Engineer: The target is the SseB protein N-terminal domain-containing protein from Actinomycetes, possibly just one domain of it.

Target sequence: MSSASVPTMFSVGEQAAVRGAFELADYVGELNMLPLDSGDEVCFVLAQADLLSLTGDIRVLEQVLQQVVGRKVWVLASVDGETVPFG

Starting minibinder: SAVEERARELVRRLFPIMREIVARVPDPAEYERLRRAGALPISPEARRRLDEFFREFPEFQEFARRNQ

Structure prediction before any mutation:
């Protein structure tokens, strides 16, 4: 219900875990995704370029997200192009 | 909600595990090469903690199975 626009991509539990991972990396802003043709990869896009993680290393965040969603994950600070909202 | 609180606890447990794995390969280029090859070095301690994690959070078992 809370994410009717993305219910087929992520379960409620997955969505909550993704939000929790970003919160632990000190990001609570808008979260978007680049549409990818492959179902094997996920690209999260931040609305704000300030990515501060608990590790100071985006790779740790990507690994946590990868374990949560079970696909290869990238986290980008911004992109030119069309994105869709994550939640 | 209870699901959201459990999900946050789950990722709180994951962060130190993943930090250890990433720290074993400090060079970003080498890290990415090993990540793509599925060859990141995982210590026996990190492996055990991951196994405990999947046992402790059974409400995430379905997507965890799909994600292997």
């Amino acid at each position: 219900m809370s994410s009717a626009s993305v219910p087929t991509m992520f379960s409620v539990g997955e969505q909550a875990a993704v939000r929790g991972a970003f919160e632990l990396a000190d990001y609570v802003g808008e979260l978007n995704m680049l549409p990818l043709d492959s179902g094997d990869e996920v690209c999260f896009v931040l609305a704000q370029a300030d990515l501060l993680s608990l590790t100071g290393d985006i790779r740790v965040l990507e690994q946590v997200l990868q374990q949560v969603v079970g696909r290869k994950v990238w986290v980008l600070a911004s992109v030119d192009g069309e994105t869709v909202p994550f939640g | 909600s209870a699901v959201e609180e459990r999900a946050r606890e789950l990722v709180r447990r994951l962060f130190p595990i993943m930090r250890e794995i990433v720290a074993r390969v400090p060079d970003p280029a080498e890290y990415e090469r090993l990540r793509r090859a599925g060859a990141l070095p995982i210590s026996p301690e990190a492996r055990r903690r991951l196994d405990e994690f999947f046992r402790e959070f059974p409400e995430f078992q379905e997507f965890a199975r799909r994600n292997q």

Analyst: Every structure and every effect on binding we discuss is a computer prediction, not a measurement.

Engineer: The first round is L14R. Leu14, in the binder's helix 1, packs against the target's Val64. What does arginine do?

Analyst: The calculation has no preference, so the starting design remains our template, the best so far. Arg14 still touches Val64 and adds packing and a hydrogen bond with the target's Gln67, while the binder's Phe15 loses Val64. The gains and losses may cancel.

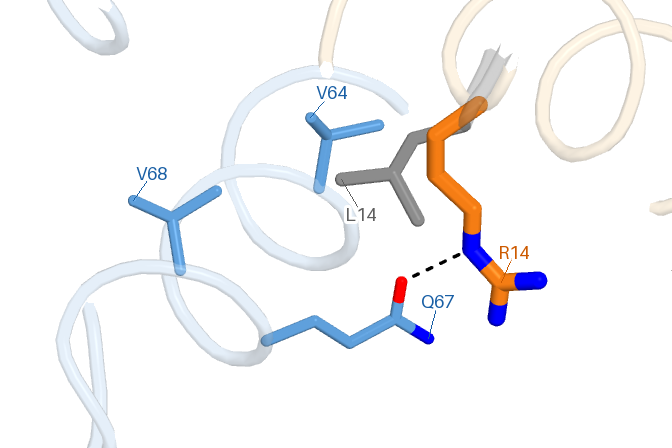
L14R near target Val64, Gln67 and Val68, with the old side chain gray, the new one orange and target residues blue. These views use one predicted model apiece and draw its polar contacts as dashes; some don't hold up in repeat predictions, and the text doesn't count them.

Engineer: What about M18R? Met18, a turn further along, rests on the target's Gln63, Val64 and Gln67.

Analyst: It comes out even, and Met18 stays. Arginine keeps Gln63 and Val64 and hydrogen-bonds to Gln67. Its long carbon stem can probably stand in for methionine.

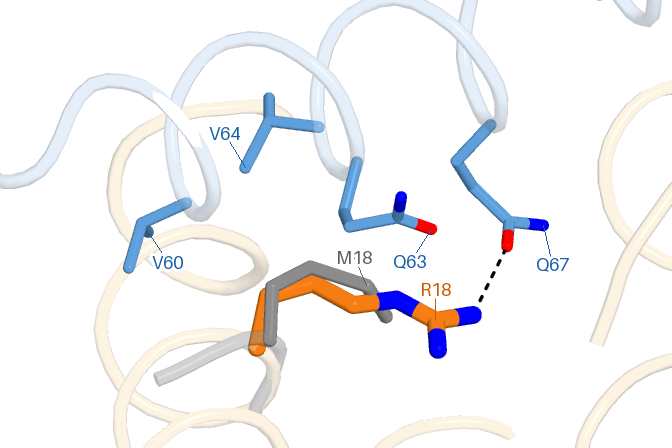
M18R beside target Val60, Gln63, Val64 and Gln67.

Engineer: E32P changes a helix 2 glutamate that forms a salt bridge with the target's Lys72.

Analyst: The calculation is indifferent, and the template stands. Proline makes no steady contact. The binder's Val25 and Tyr31 also lose their contacts, while its Leu40 reaches the target's Gln63. The salt bridge seems dispensable, perhaps because water competes well for such charges.

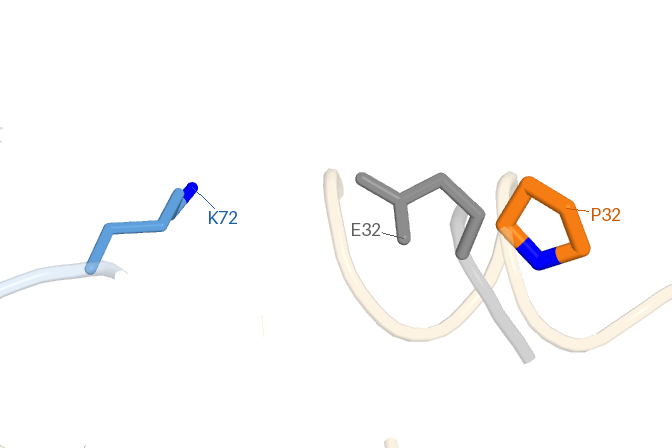
E32P with target Lys72.

Engineer: And E56D? Glu56, in helix 3, has no steady contact with the target.

Analyst: That swap is favored by the calculation and enters the template. Asp56 has the same charge on a shorter side chain and makes no steady contact either, so the contacts don't explain the gain.

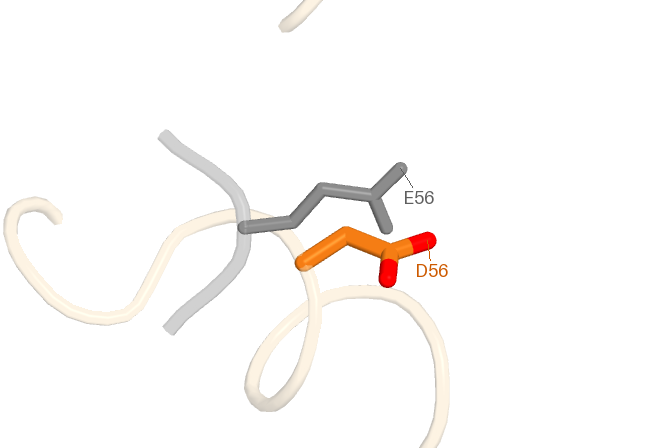
E56D, with no target residue close enough to draw.

Engineer: F54Q is in the same helix, and Phe54 also lacks a lasting target contact.

Analyst: The calculation favors it, so the template now carries E56D and F54Q. Gln54 forms no steady contact in this model. Trading an aromatic ring for a polar amide might alter how helix 3 settles, but that is a guess.

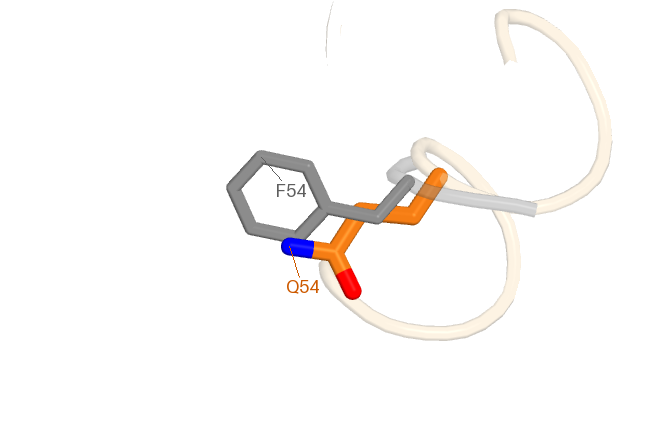
F54Q, with no target residue within drawing range.

Engineer: How does A46S fare? Ala46 is another helix 3 residue without a steady partner on the target.

Analyst: It is neither favored nor disfavored, and alanine stays. Serine finds no partner either, so its hydroxyl presumably has little to offer.

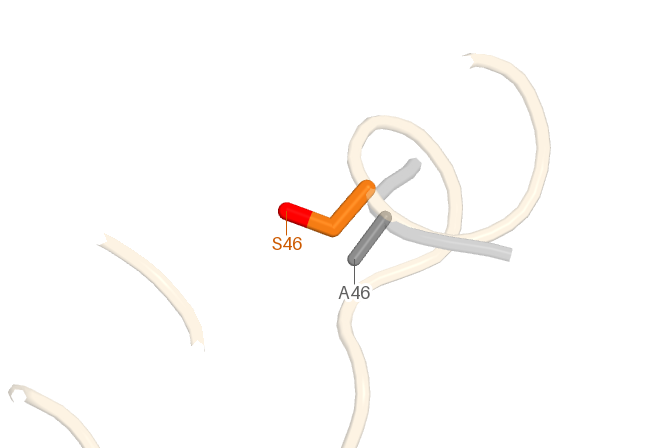
A46S, with no target residue nearby to show.

Engineer: V11R replaces a helix 1 valine that sits against the target's Ala17 and Ala21.

Analyst: The calculation strongly disfavors it, and we keep valine. The binder no longer has a reliable predicted placement, so I can't describe new contacts. Valine suits the close, nonpolar fit against two alanines, where arginine would probably bring too much bulk and bury a charge.

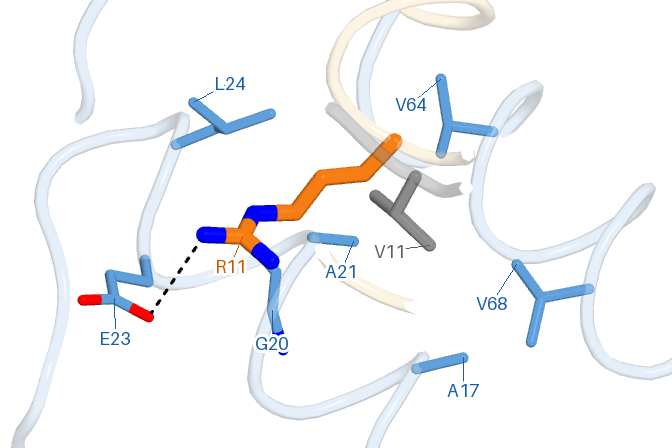
V11R among target Ala17, Gly20, Ala21, Glu23, Leu24, Val64 and Val68.

Engineer: A turn earlier comes A7G. Ala7 lies against the target's Gly13 and Ala17.

Analyst: The result is level with the template, which keeps alanine. Glycine only grazes those two residues, suggesting that the lost methyl group contributes little.

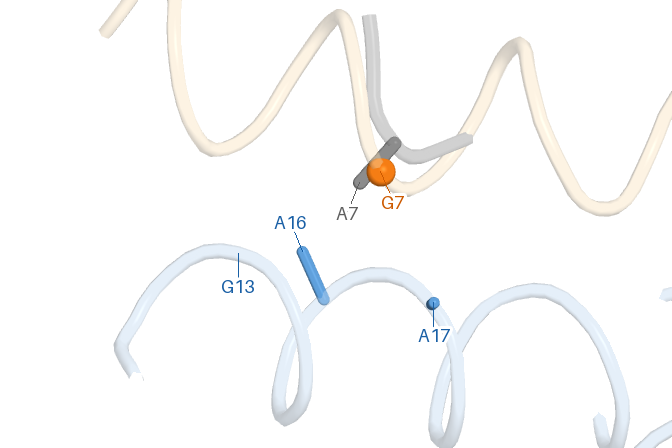
A7G opposite target Gly13, Ala16 and Ala17.

Engineer: What of N67D? The binder's Asn67, at the end of helix 3, touches the target's Gly70.

Analyst: The calculation sees no real difference, so it isn't adopted. Aspartate has no steady contact, and the touch on Gly70 is apparently expendable.

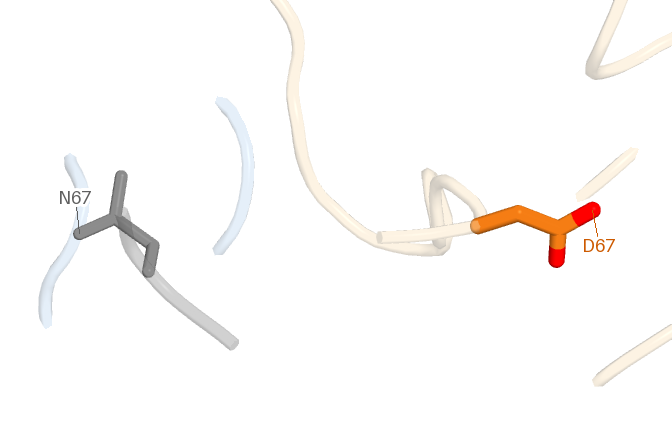
N67D, with the old binder laid onto the new pose and no target residue close enough to draw.

Engineer: Now V25W. Val25 is in the loop after helix 1, and its backbone hydrogen-bonds to the target's Arg59.

Analyst: This one is disfavored, and valine remains. Tryptophan packs against the target's Gln63, but the backbone bond disappears. The binder's Phe15, Pro28 and Tyr31 lose target Leu61, Arg59 and Gln63 respectively, although its Leu14 gains Val64. The replacement may unsettle the loop and its neighbors.

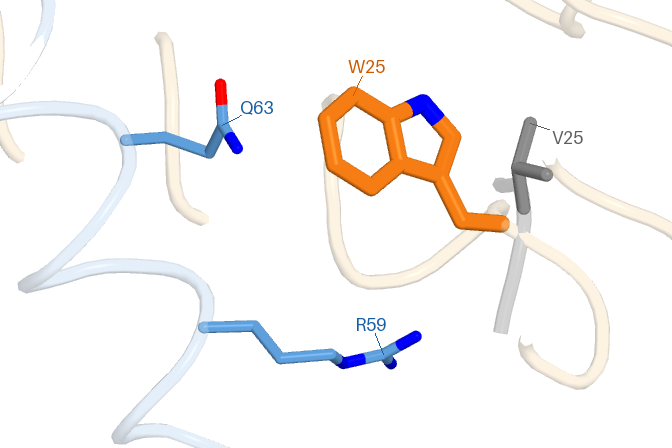
V25W near target Arg59 and Gln63.

Engineer: E4R reverses a charge early in helix 1, where Glu4 contacts the target's Val12 and Ala16.

Analyst: The calculation rates the two alike, leaving the template unchanged. Arginine touches the same pair. Both partners are uncharged, so the sign of the charge probably matters little.

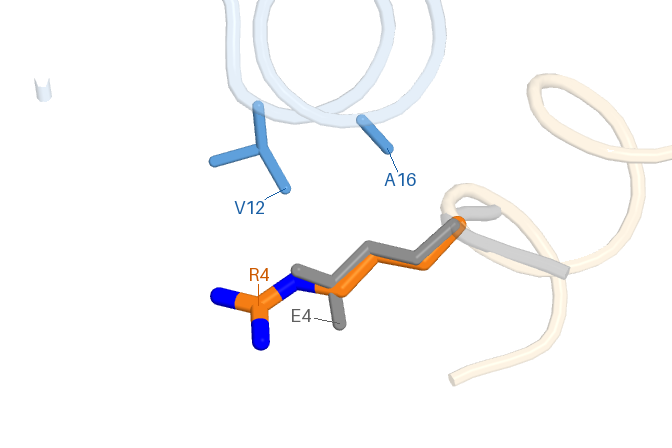
E4R beside target Val12 and Ala16.

Engineer: And F63L? The binder's Phe63, in helix 3, leans on the target's Gln67.

Analyst: It's a draw, and phenylalanine stays. Leucine only brushes the target's Glu14, Gln67, Val68 and Gly70, which suggests the ring isn't essential here.

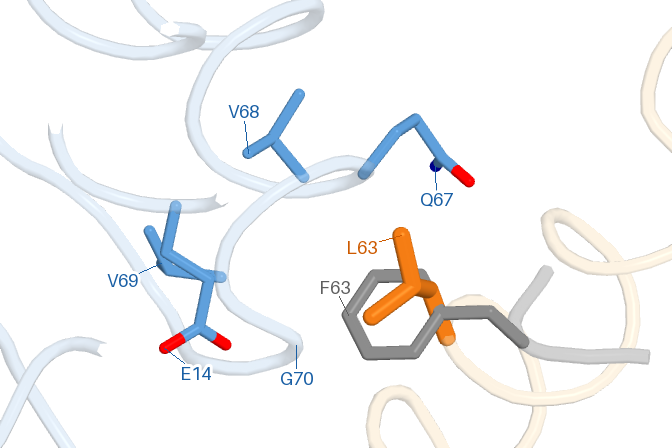
F63L with target Glu14, Gln67, Val68, Val69 and Gly70.

Engineer: V22Y enlarges a helix 1 residue that nestles against the target's Arg59, Val60 and Gln63.

Analyst: Tyrosine is disfavored by the calculation and is dropped. It keeps Arg59 and Val60 but loses Gln63, as does the binder's Tyr31. The target's Val64 touches the binder's Leu14 instead of Phe15. The ring may be too bulky to preserve the surrounding fit.

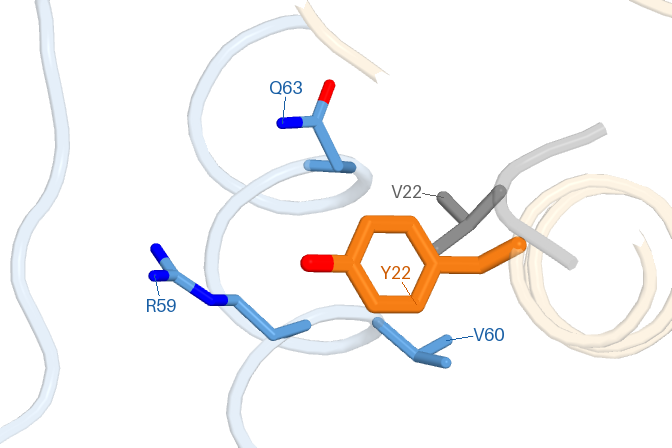
V22Y against target Arg59, Val60 and Gln63.

Engineer: Back at position 14, what about L14N? In the current template, Leu14 only skims the target's Val64 and Gln67.

Analyst: The calculation disfavors asparagine, so leucine stays. Asn14 hydrogen-bonds to Gln67 and the binder's Phe15 loses Val64, both of which also happen with arginine. But arginine itself packs against Val64, and asparagine doesn't. Some nonpolar reach seems useful here, though the two swaps start from different templates.

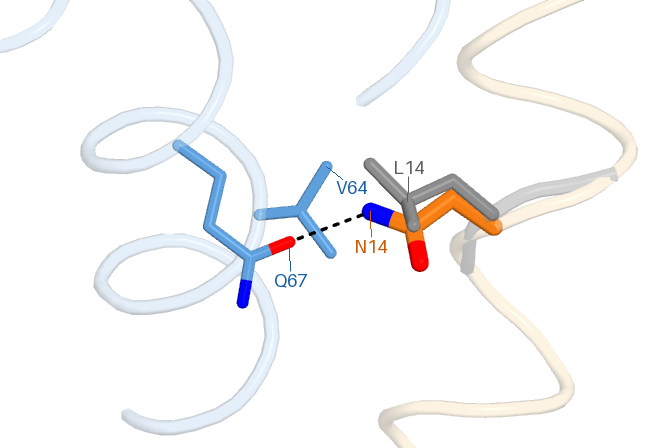
L14N near target Val64 and Gln67.

Engineer: V22A shrinks the valine that meets the target's Arg59, Val60 and Gln63.

Analyst: It is disfavored, and Val22 is retained. Alanine hardly reaches Val60, and the binder's Pro26 loses a backbone hydrogen bond to Arg59, though its Tyr31 gains packing there. With tyrosine also disfavored, this spot appears to suit a medium-sized side chain.

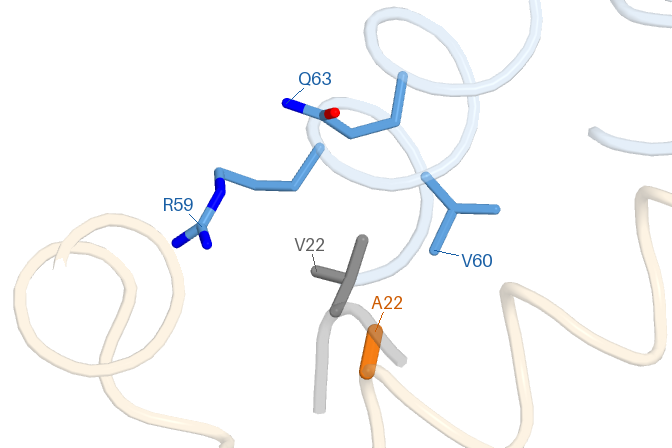
V22A facing target Arg59, Val60 and Gln63.

Engineer: Q68D changes the binder's C-terminal residue, which makes only glancing contact with the target's Gln67.

Analyst: The calculation leans neither way, and glutamine stays. Aspartate has no steady contact, but there is probably little to lose at this tip.

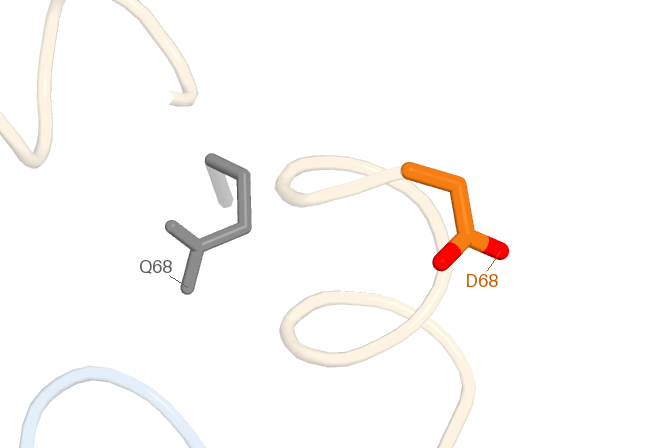
Q68D, with the old binder overlaid on the new pose and no target residue in drawing range.

Engineer: What about V25E? That puts an acid in place of the loop valine whose backbone bonds to the target's Arg59.

Analyst: Glutamate is disfavored by the calculation, so the template holds. It makes no steady contact, despite the opposite charge on Arg59. The binder's Phe15, Pro28 and Tyr31 lose the same contacts as with tryptophan, and gains elsewhere, including a salt bridge from binder Arg35 to target Glu62, don't compensate. Valine may help shape this loop. The backbone bond alone is an unlikely explanation, since E32P loses it at no evident cost.

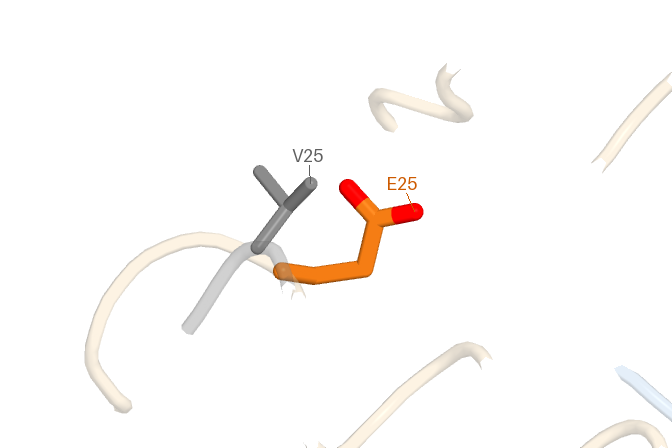
V25E, with no target residue near enough to show.

Engineer: E59A removes a charge from helix 3. The binder's Glu59 has no steady target contact.

Analyst: The calculation favors the swap, and it joins E56D and F54Q in the template. Ala59 has no steady contact either, but the pose shifts. The binder's Leu14, Phe15 and Met18 gain packing on target Val64, Ala21 and Gln67 respectively, while its Glu4 leaves Val12 and Ala16 and its Ala7 leaves Gly13. The benefit may come from better seating of the middle of helix 1.

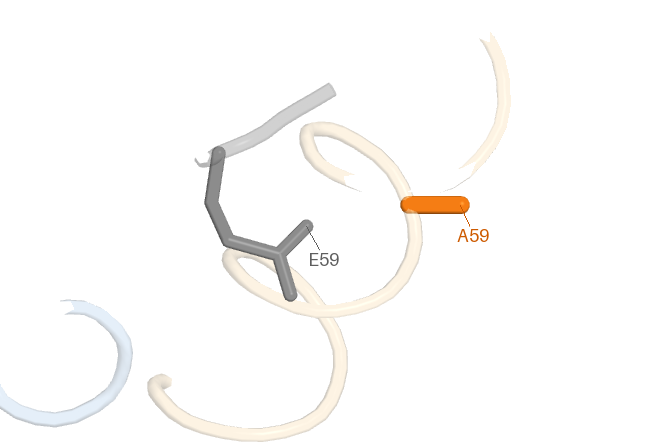
E59A, with the old binder superposed on the new pose and no target residue close enough to draw.

Engineer: And Q61L? Gln61, in helix 3, hydrogen-bonds to the target's Ser11.

Analyst: The two are about equal in the calculation, and glutamine stays. Leucine gives up the bond and packs against the target's Gly13 and Glu14, apparently a fair exchange.

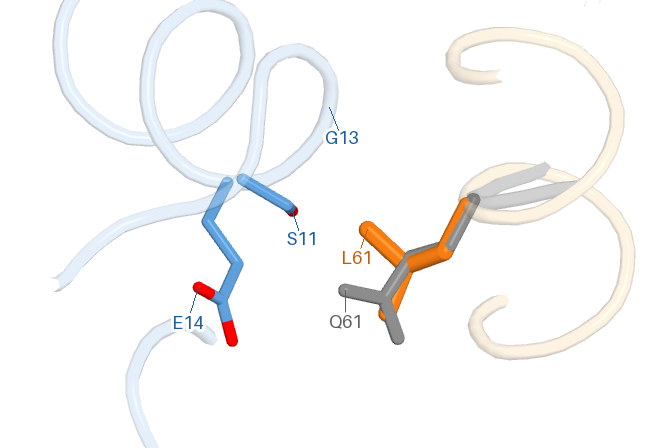
Q61L near target Ser11, Gly13 and Glu14.

Engineer: Which design comes out best overall?

Analyst: The template carrying F54Q, E56D and E59A. The calculation favors it over the start by a large margin, and its predicted interface is confident.

Final sequence: SAVEERARELVRRLFPIMREIVARVPDPAEYERLRRAGALPISPEARRRLDEFQRDFPAFQEFARRNQ

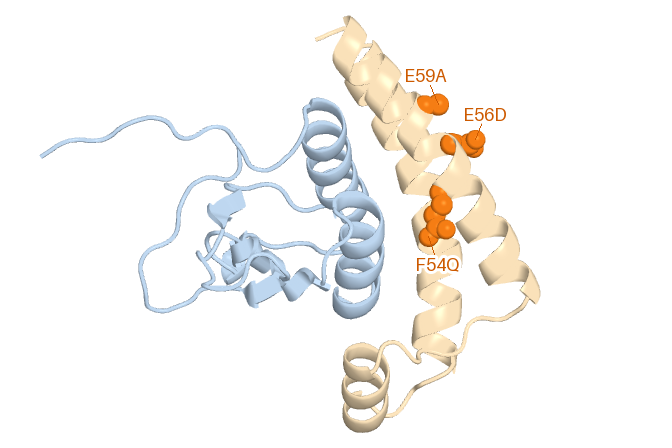
The whole final complex, with the target pale blue, the binder pale orange and side chains that differ from the start as orange spheres.

Engineer: So what does this target want from a binder?

Analyst: The predictions favor a nonpolar helix face laid across two target helices. Binder Val11 meets Ala17, Ala21 and Leu24, and Phe15 meets Ala21, Leu24 and Val64. Leu14 and Met18 cover Val64 and Gln67, while Val22 fits against Arg59 and Val60. Compact hydrophobic residues look best at 11 and 22, and valine at loop position 25. Positions 14 and 18 tolerate arginine, probably because of its carbon stem.

Polar contacts surround that core in the final model. Binder Arg8 pairs with target Glu23, Arg35 with Glu62 and Gln66, Tyr31 with Gln63, and Gln54 now with Gln67. Phe57 adds packing on the target's Ala17 and Val68. Arg8, Phe15, Tyr31, Arg35 and Phe57 are never swapped, so their importance is inferred from structure alone.

The predictions argue against arginine at 11, asparagine at 14, tyrosine or alanine at 22, and tryptophan or glutamate at 25. They favor Gln54, Asp56 and Ala59 in helix 3, none of which has a steady target contact when introduced. That suggests keeping the nonpolar core intact while exploring the residues that may set its position.